The target was a tetratricopeptide repeat protein from Alphaproteobacteria.

Target sequence: MKENKLVKVDKLIRERKIDEAQFELSKLGSEFYKNPEYLYLRGKIFYLNKLYYLAIDTLLIALEFEQNNKNYNLIAEIYDVLGNKELSKKFLNFNSRLMAANSLKDELSGIYRKNH

Starting nanobody, numbered sequentially along the chain: QVQLQESGGGLVQAGGSLTLSCAVSGLTFSSYNFGWFRQAPGKEREFVAAIIVVNGLRYYTDSVKGRFTISRDNAKNTVFLQMNSLKPEDTAVYYCAANPARDWFGVAGPDGMDYWGQGTQVTVSS

Modelled complex:
């Protein structure tokens, strides 16, 4: 139900229908305002509208609810566009550490059913 | 304090036109998004149109697209809804609403607007 509406927005972004994606996202009520995927999509749409600091602020809020590779990666991309290589590298480092931690967690926990 | 005052409603025959106005006071007009919502008897309030202050984008619900136009006049602190080719199903109380520029992702949703007018009745007869 909530995921279905967010999947529609993500699809519109992938189809390069940014104004439509923004409108569909703007229809959603307050039950989404703390949802990490919703916040990622908001940040992505801000970024695609070149509202870089709004995008970063939104993605940082999303990370407060759930750490996620795509948020770190997008923040790093935005700082690169802004010419701040130091912060861009910092967020790429967070992304790399998250991926390494997730890989180690899977290995140590023995969760390999998807790994075959 | 913040006031949104709608005017321009009334009775009109199907196919006719009306212009709604929303006079805004008590806020920095250029820092807000504005929208129109409507509520027909026995139905939930529904989104009609919005104008986004940051980039000037205008959103419309599908049933009014091509017939309704939202606009704003910064000199008069007034928001307009031009309604053409009116249909009986457009009959409703129309509300003007506002939220701050940074909250534009709430303009079309049920919970996103901070300020509301008292509404103006539009009645479209057959």
């Amino acid at each position: 139900m909530k995921e279905n509406k967010l999947v529609k927005v993500d699809k519109l972004i992938r189809e390069r229908k940014i104004d439509e994606a923004q409108f569909e996202l703007s229809k959603l009520g307050s039950e989404f305002y703390k949802n990490p995927e919703y916040l990622y999509l908001r940040g992505k749409i801000f970024y695609l509208n070149k509202l870089y600091y709004l995008a970063i602020d939104t993605l940082l809020i999303a990370l407060e609810f759930e750490q996620n590779n795509k948020n770190y990666n997008l923040i790093a991309e935005i700082y690169d566009v802004l010419g701040n290589k130091e912060l861009s590298k910092k967020f790429l480092n967070f992304n790399s550490r998250l991926m390494a931690a997730n890989s180690l967690k899977d290995e140590l926990s023995g969760i390999y059913r998807k790994n075959h | 304090q913040v006031q949104l005052q709608e005017s321009g409603g009334g009775l009109v025959q199907a196919g006719g036109s009306l212009t709604l106005s929303c006079a805004v006071s008590g806020l920095t007009f250029s820092s807000y998004n504005f929208g129109w919502f409507r509520q027909a008897p026995g139905k939930e309030r529904e989104f009609v149109a919005a104008i986004i202050v940051v980039n000037g984008l205008r959103y419309y619900t599908d049933s009014v697209k091509g017939r309704f136009t939202i606009s704003r006049d910064n000199a008069k602190n007034t928001v307009f809804l031009q309604m053409n080719s009116l249909k009986p199903e457009d009959t409703a109380v129309y509300y003007c609403a506002a939220n701050p520029a940074r909250d534009w992702f709430g303009v079309a949703g049920p919970d996103g607007m901070d300020y509301w007018g008292q509404g103006t009745q539009v009645t479209v007869s057959s």

Every structure and binding outcome here was computed, and none was measured.

## Mutant 1: Leu57→Ile + Arg102→Lys

Binder Leu57, in CDR2, rested against target Asp19, while Arg102, in CDR3, only grazed target Arg42, Phe46 and Leu54. Leu57→Ile + Arg102→Lys: a better binder, as predicted.

Ile57 kept the same contact, and Lys102 formed a backbone hydrogen bond with target Arg42. That bond may have helped, though neither edit was tested alone. This mutant became the parent sequence.

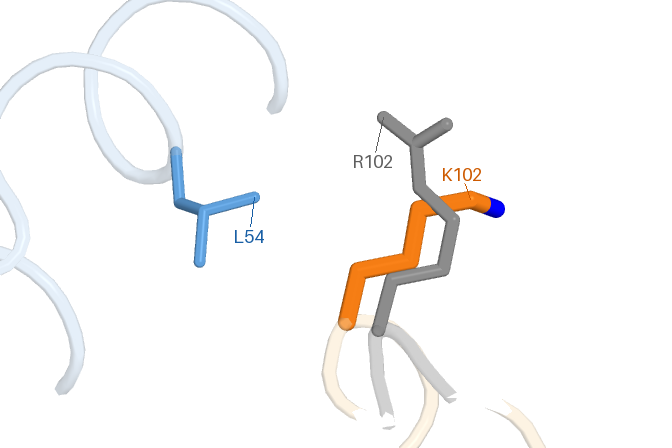
Arg102→Lys near target Leu54, with the old side chain gray, the new one orange and target residues blue. The close-ups each come from a single predicted structure, whose polar contacts are dashed; the description keeps to bonds found in a majority of the models.

## Mutant 2: Ile57→Leu + Phe105→Leu + Gly106→Arg

Binder Ile57 touched target Asp19. In CDR3, Phe105 lay against target Gln22, Leu25, Arg42, Ile45 and Phe46, and Gly106 skimmed Ser26 and Tyr33. Status of this mutant: predicted affinity improved over the parent sequence.

Leu57 stayed on Asp19, and the smaller Leu105 retained Gln22, Ile45 and Phe46. Arg106 reached target Tyr33 and hydrogen-bonded to Tyr38, which plausibly outweighed sitting near the like-charged target Arg42. All three edits were carried forward.

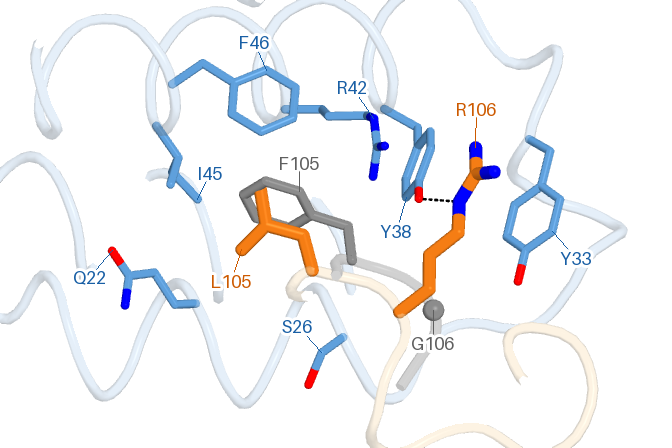
Phe105→Leu and Gly106→Arg with target Gln22, Tyr33, Tyr38, Arg42, Ile45 and Phe46.

## Mutant 3: Tyr59→Gly + Leu105→Ser + Gly109→Gln

Binder Tyr59, in CDR2, covered target Gln22 and Phe23, and Leu105 met Gln22, Ile45 and Phe46. Gly109, in CDR3, shared a main-chain hydrogen bond with target Ser26. The verdict on this variant was a severely impaired binder in prediction.

The complex could not be modelled reliably. Removing an aromatic ring and making a leucine small and polar probably cost nonpolar burial, but the edits could not be separated. The parent sequence stood.

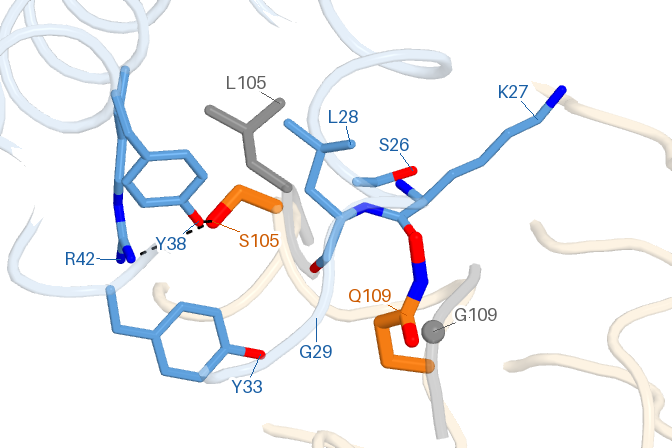
Leu105→Ser and Gly109→Gln with target Ser26 to Gly29, Tyr33, Tyr38 and Arg42.

## Mutant 4: Trp104→Phe

Binder Trp104, in CDR3, leaned on target Gln22, Phe46 and Asn49. Trp104→Phe: predicted to be a better binder.

Phe104 kept Gln22 and Phe46 and traded polar Asn49 for Leu51. Binder Leu105 gained target Leu25 and Arg42, and Arg106 also settled against Arg42, although Tyr59 no longer lay against Gln22. The smaller ring seemed to let the loop seat more closely on this largely nonpolar patch. The edit joined the parent sequence.

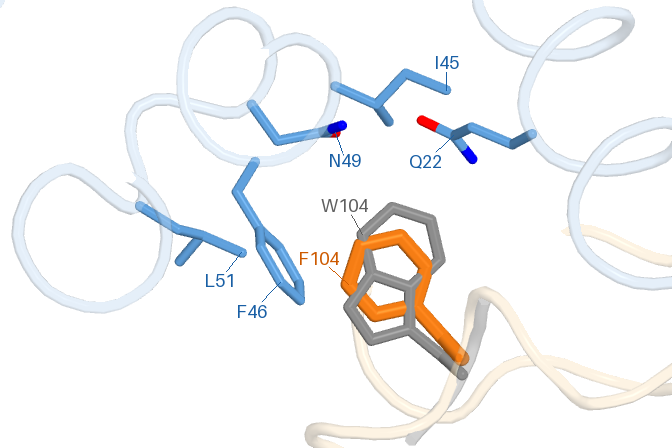
Trp104→Phe among target Gln22, Ile45, Phe46, Asn49 and Leu51.

## Mutant 5: Arg58→Lys

Binder Arg58, in CDR2, had no persistent contact with the target. With Arg58→Lys, computed affinity stayed about level with the parent sequence.

Lys58 made no lasting contact either, and exchanging positive side chains away from the interface presumably altered little. The edit was not kept.

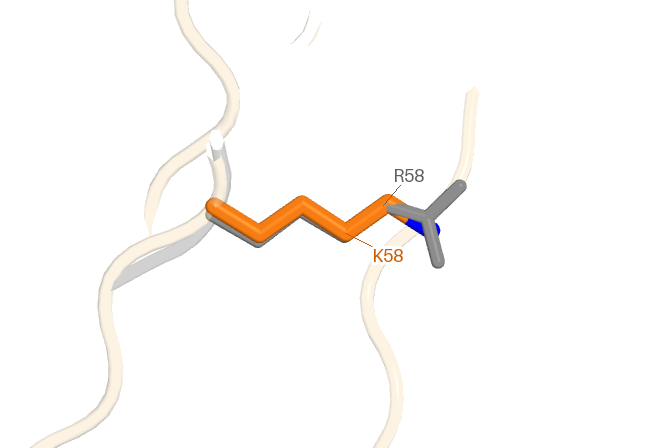
Arg58→Lys, with no target residue near enough to draw.

## Mutant 6: Leu57→Tyr + Gly112→His

Binder Leu57 touched target Asp19, and the backbone of Gly112, in CDR3, hydrogen-bonded to target Tyr33. The predicted verdict was a greatly impaired binder.

Tyr57 added target Gln22, and His112 both touched and hydrogen-bonded to Tyr33. Elsewhere, binder Asp103 lost its salt bridge to target Arg42, Leu105 left Leu25, and Arg106 lost its bond to Tyr38. The added bulk may have displaced CDR3 despite the local gains. Both edits were dropped.

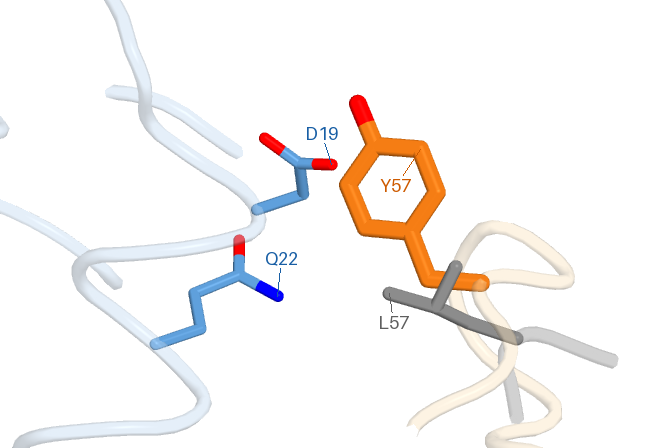
Leu57→Tyr beside target Asp19 and Gln22.

## Mutant 7: Lys102→Arg + Asp103→Tyr + Phe104→Met

Binder Lys102 brushed target Arg42 and Phe46, Asp103 formed a salt bridge with Arg42, and Phe104 contacted Gln22, Phe46 and Leu51. These three CDR3 edits gave a far worse binder in the model.

Arg102 remained peripheral, Tyr103 only grazed Arg42, and Met104 lost Gln22. Binder Leu105 lost target Leu25, and Arg106 lost Tyr38 and Arg42. Without the acid at 103, the binder's Arg106 may have been harder to hold beside a target arginine. The parent sequence was retained.

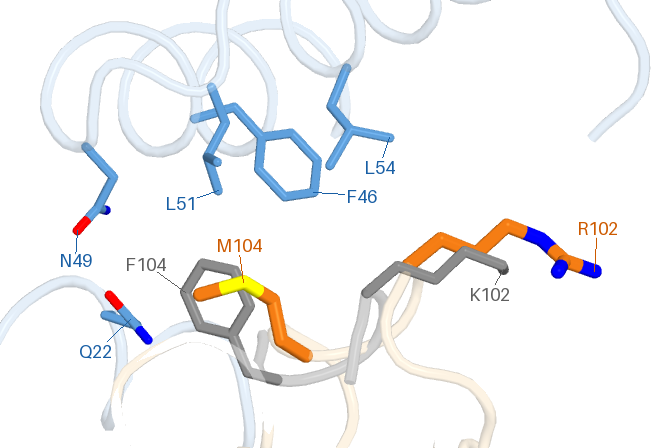
Phe104→Met and Lys102→Arg with target Gln22, Phe46, Asn49, Leu51 and Leu54.

## Mutant 8: Leu57→Ile + Asp111→Ile

Binder Leu57 touched target Asp19. Asp111, in CDR3, lay against target Gly29 and Ser30 and hydrogen-bonded to Ser30's backbone and side chain, near the like-charged Glu31. Status of this pair: predicted affinity fell steeply from the parent sequence.

Ile57 kept Asp19, but Ile111 merely skimmed Ser30 and Tyr33. Binder Arg106 lost target Tyr38 and Arg42, and Ala108 lost its main-chain bond to Ser26. Since Ile57 had been tolerated earlier, the likelier cause was Ile111, whose side chain cannot hydrogen-bond. Neither edit was kept.

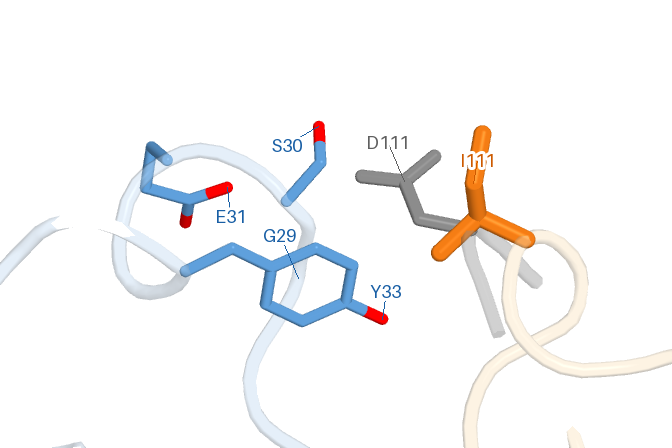
Asp111→Ile with target Gly29, Ser30, Glu31 and Tyr33.

## Mutant 9: Lys102→Thr + Leu105→Tyr

Binder Lys102 lightly touched target Arg42 and Phe46, while Leu105 nestled among Gln22, Leu25, Arg42, Ile45 and Phe46. The computed verdict was a roughly equivalent binder.

Thr102 met target Leu54. Tyr105 lay against Arg42 and Phe46, hydrogen-bonded to Arg42 and made a main-chain bond with Ser26. Binder Val54 gained target Asn49 and Phe104 gained Ile45, but Asp103 lost its salt bridge and Arg106 lost Tyr33 and Tyr38. Gains and losses apparently balanced, and the parent sequence stayed.

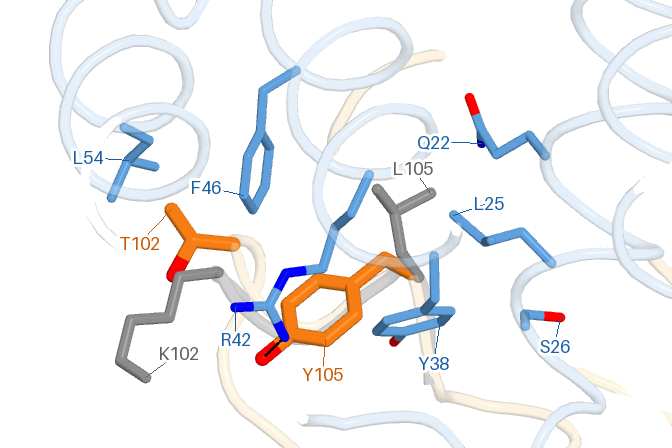
Leu105→Tyr and Lys102→Thr with target Gln22, Leu25, Ser26, Arg42, Phe46 and Leu54.

## Mutant 10: Leu57→Arg + Arg106→Gly + Asp111→Glu

Binder Leu57 touched target Asp19, Arg106 engaged Tyr33, Tyr38 and Arg42, and Asp111 hydrogen-bonded to Ser30. This combination was predicted to bind much worse.

No trustworthy placement emerged. Deleting the side chain at 106 while lengthening the acid at 111 may have loosened neighbouring anchors together, and an effect of Arg57 could not be excluded. The edits were discarded.

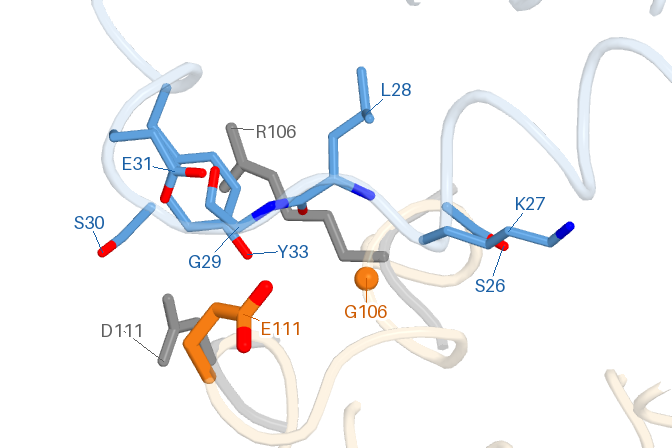
Asp111→Glu and Arg106→Gly laid onto the parent sequence's pose, with target Ser26 to Glu31 and Tyr33.

## Mutant 11: Asn55→Asp

Binder Asn55, in CDR2, made no regular contact with the target. Status of Asn55→Asp: modelled affinity essentially retained from the parent sequence.

Asp55 also stayed clear, so its new charge probably had little to interact with. The edit was not carried forward.

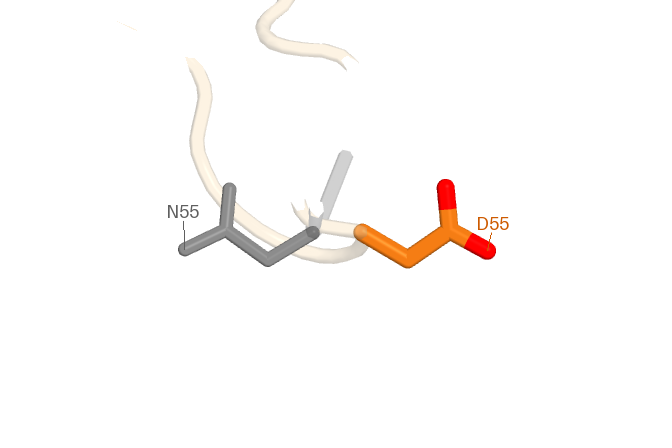
Asn55→Asp, with no target residue within drawing range.

## Mutant 12: Arg106→Gly + Val107→Ile + Gly109→Val

In the binder's CDR3, Arg106 engaged target Tyr33, Tyr38 and Arg42, Val107 grazed Ser26, and Gly109 bonded to Ser26's backbone. The prediction for this variant was a heavily impaired binder.

Its position on the target was too uncertain to read contacts from. Loss of the arginine was one plausible cause, and a β-branched valine restricting the backbone at 109 was another. The parent sequence remained.

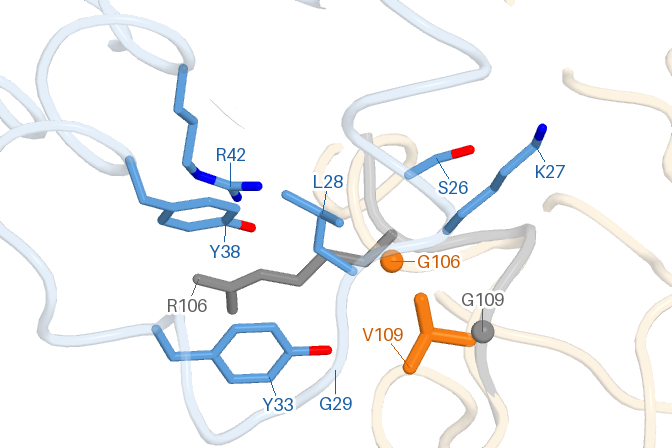
Arg106→Gly and Gly109→Val laid onto the parent sequence's pose, with target Ser26 to Gly29, Tyr33, Tyr38 and Arg42.

## Mutant 13: Ala101→Leu + Gly109→His

Binder Ala101, in CDR3, had no sustained target contact, and Gly109 offered only its main-chain bond to target Ser26. Ala101→Leu + Gly109→His: a better binder by prediction.

His109 preserved that bond and spread across target Lys27, Leu28 and Gly29, where a helix gives way to a loop. Binder Lys102 regained its backbone bond to target Arg42. The added surface at 109 was the more visible explanation, although Leu101, still out of contact, might have shaped the loop. Both edits entered the parent sequence.

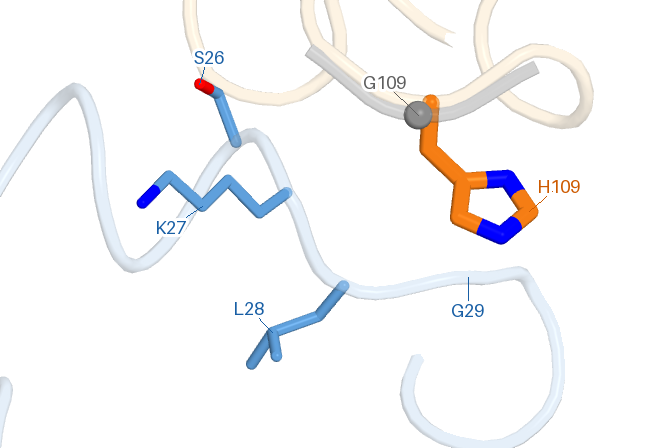
Gly109→His with target Ser26, Lys27, Leu28 and Gly29.

## Mutant 14: Arg106→Gly + His109→Arg

Binder Arg106 contacted target Tyr33, Tyr38 and Arg42, and His109 ran along Ser26 to Gly29. With these edits, expected affinity dropped far below that of the parent sequence.

Gly106 made no stable contact, and Arg109 kept only Lys27 and Gly29. Binder Phe104 gained target Ile45, but Lys102 and Asp103 lost their bonds to Arg42, and Leu105 left Leu25. The loop seemed to have loosened well beyond the edited sites. Neither edit was adopted.

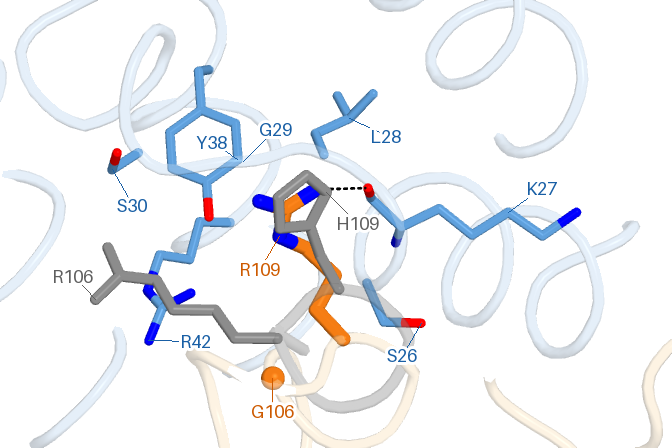
His109→Arg and Arg106→Gly with target Ser26 to Ser30, Tyr38 and Arg42.

## Mutant 15: Leu105→Phe + His109→Val

Binder Leu105 sat among target Gln22, Leu25, Arg42, Ile45 and Phe46, while His109 bonded to Ser26 and covered Lys27 to Gly29. The modelled verdict was a strongly impaired binder.

Phe105 kept Arg42 and Phe46 and made a main-chain bond with Ser26, while Val109 touched only Lys27. Binder Asn55 bonded to target Asn49 and Phe104 gained Ile45, but the bonds from Lys102, Asp103 and Arg106 disappeared. A ring at 105 had been tolerated in mutant 9, so suspicion leaned toward Val109 or the combination. The parent sequence stood.

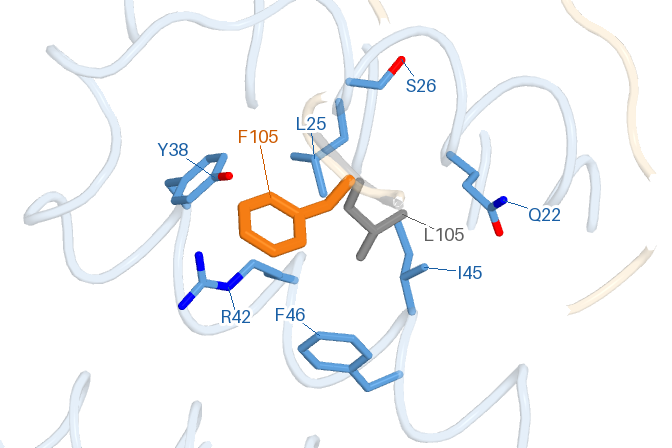
Leu105→Phe among target Gln22, Leu25, Ser26, Tyr38, Arg42, Ile45 and Phe46.

## Mutant 16: Val107→Ile + Asp111→Phe

Binder Val107 brushed target Ser26, and Asp111 lay against Gly29 and hydrogen-bonded to Ser30. Val107→Ile + Asp111→Phe: predicted to be a far worse binder.

The binder shifted on the target, neither new residue held a contact, and Gly112 lost its backbone bond to target Tyr33. A bulky nonpolar ring was probably a poor substitute for the aspartate at this polar site, though Ile107 may have contributed. Both edits were rejected.

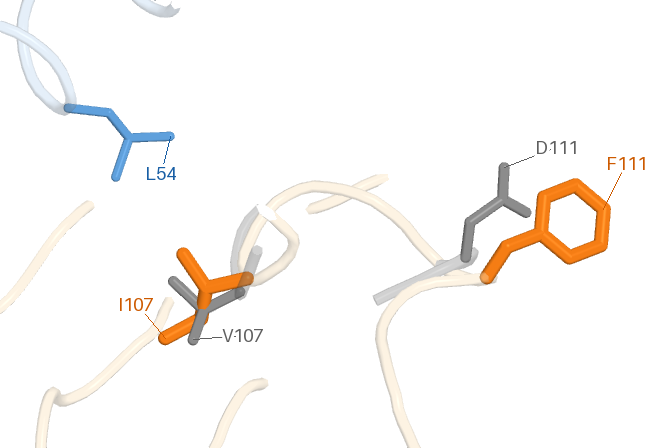
Asp111→Phe and Val107→Ile with target Leu54, the old binder laid onto the new pose.

## Mutant 17: Lys102→Leu + His109→Arg + Asp111→Glu

Binder Lys102 touched target Leu54 and made a backbone bond with Arg42, His109 followed Ser26 to Gly29, and Asp111 bonded to Ser30. Status of this mutant: predicted affinity sharply diminished versus the parent sequence.

Leu102 met target Leu51 instead. Arg109 covered Lys27 to Gly29 without the Ser26 bond, and Glu111 held only Ser30's backbone. Binder Asp103 lost its salt bridge, and Arg106 lost target Tyr38 and Arg42. The longer side chains at 109 and 111 may have spoiled the hydrogen-bond geometry. The parent sequence was unchanged.

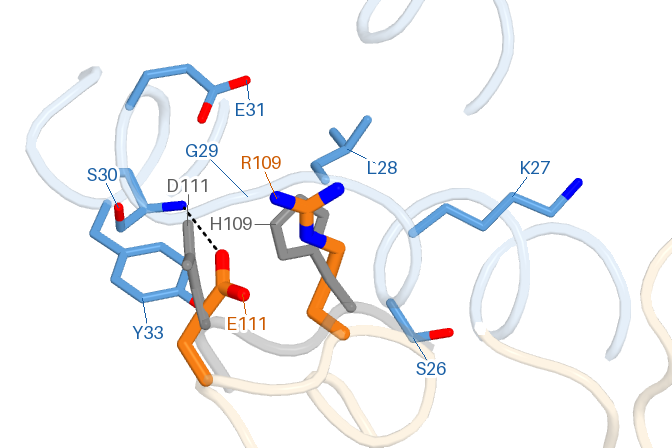
His109→Arg and Asp111→Glu with target Ser26 to Glu31 and Tyr33.

## The final design and what the target wants

Mutant 13 was the best design, with a confidently modelled interface and far better predicted binding than the starting nanobody. It carried Ala101→Leu + Arg102→Lys + Trp104→Phe + Phe105→Leu + Gly106→Arg + Gly109→His.

Final sequence: QVQLQESGGGLVQAGGSLTLSCAVSGLTFSSYNFGWFRQAPGKEREFVAAIIVVNGLRYYTDSVKGRFTISRDNAKNTVFLQMNSLKPEDTAVYYCAANPLKDFLRVAHPDGMDYWGQGTQVTVSS

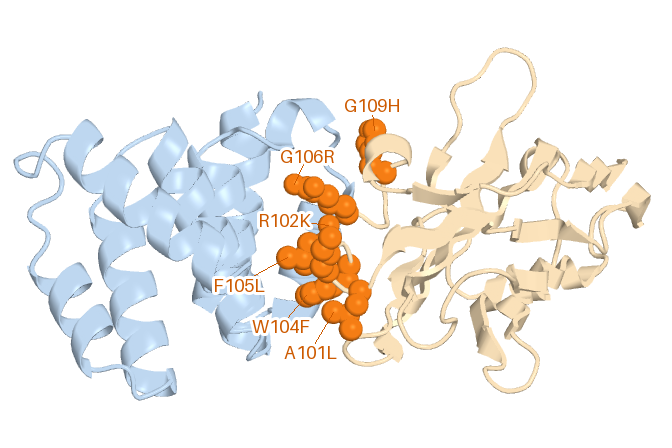
The whole final complex, with the target pale blue, the binder pale orange and side chains that differ from the start as orange spheres.

The predictions favored an interface carried by CDR3, with nonpolar side chains at binder positions 104 and 105 over the patch around target Leu25, Ile45, Phe46 and Leu51. Phenylalanine in place of tryptophan at 104 was the only improvement isolated to a single edit. Leucine suited 105, although tyrosine was tolerated alongside Thr102.

Around that patch, the models favored polar partners. Binder Lys102 and Asp103 engaged target Arg42, and Arg106 reached Tyr33 and Tyr38. Ala108 and His109 paired with Ser26's backbone, with the histidine covering Lys27 to Gly29. The short acid Asp111 bonded to Ser30, and Gly112 to Tyr33. Outside CDR3, binder Phe47 and Tyr59 covered target Phe23, and leucine or isoleucine at 57 met Asp19. The modest swaps at 55 and 58 made little predicted difference.

The predictions disfavored every mutant that replaced binder Asp111, returned 106 to glycine, or put valine, arginine or glutamine at 109. They also went against those carrying Gly59 with Ser105, Tyr57 with His112, or Tyr103 with Met104. All of these involved several edits at once, so they cautioned against combinations more firmly than against any one residue.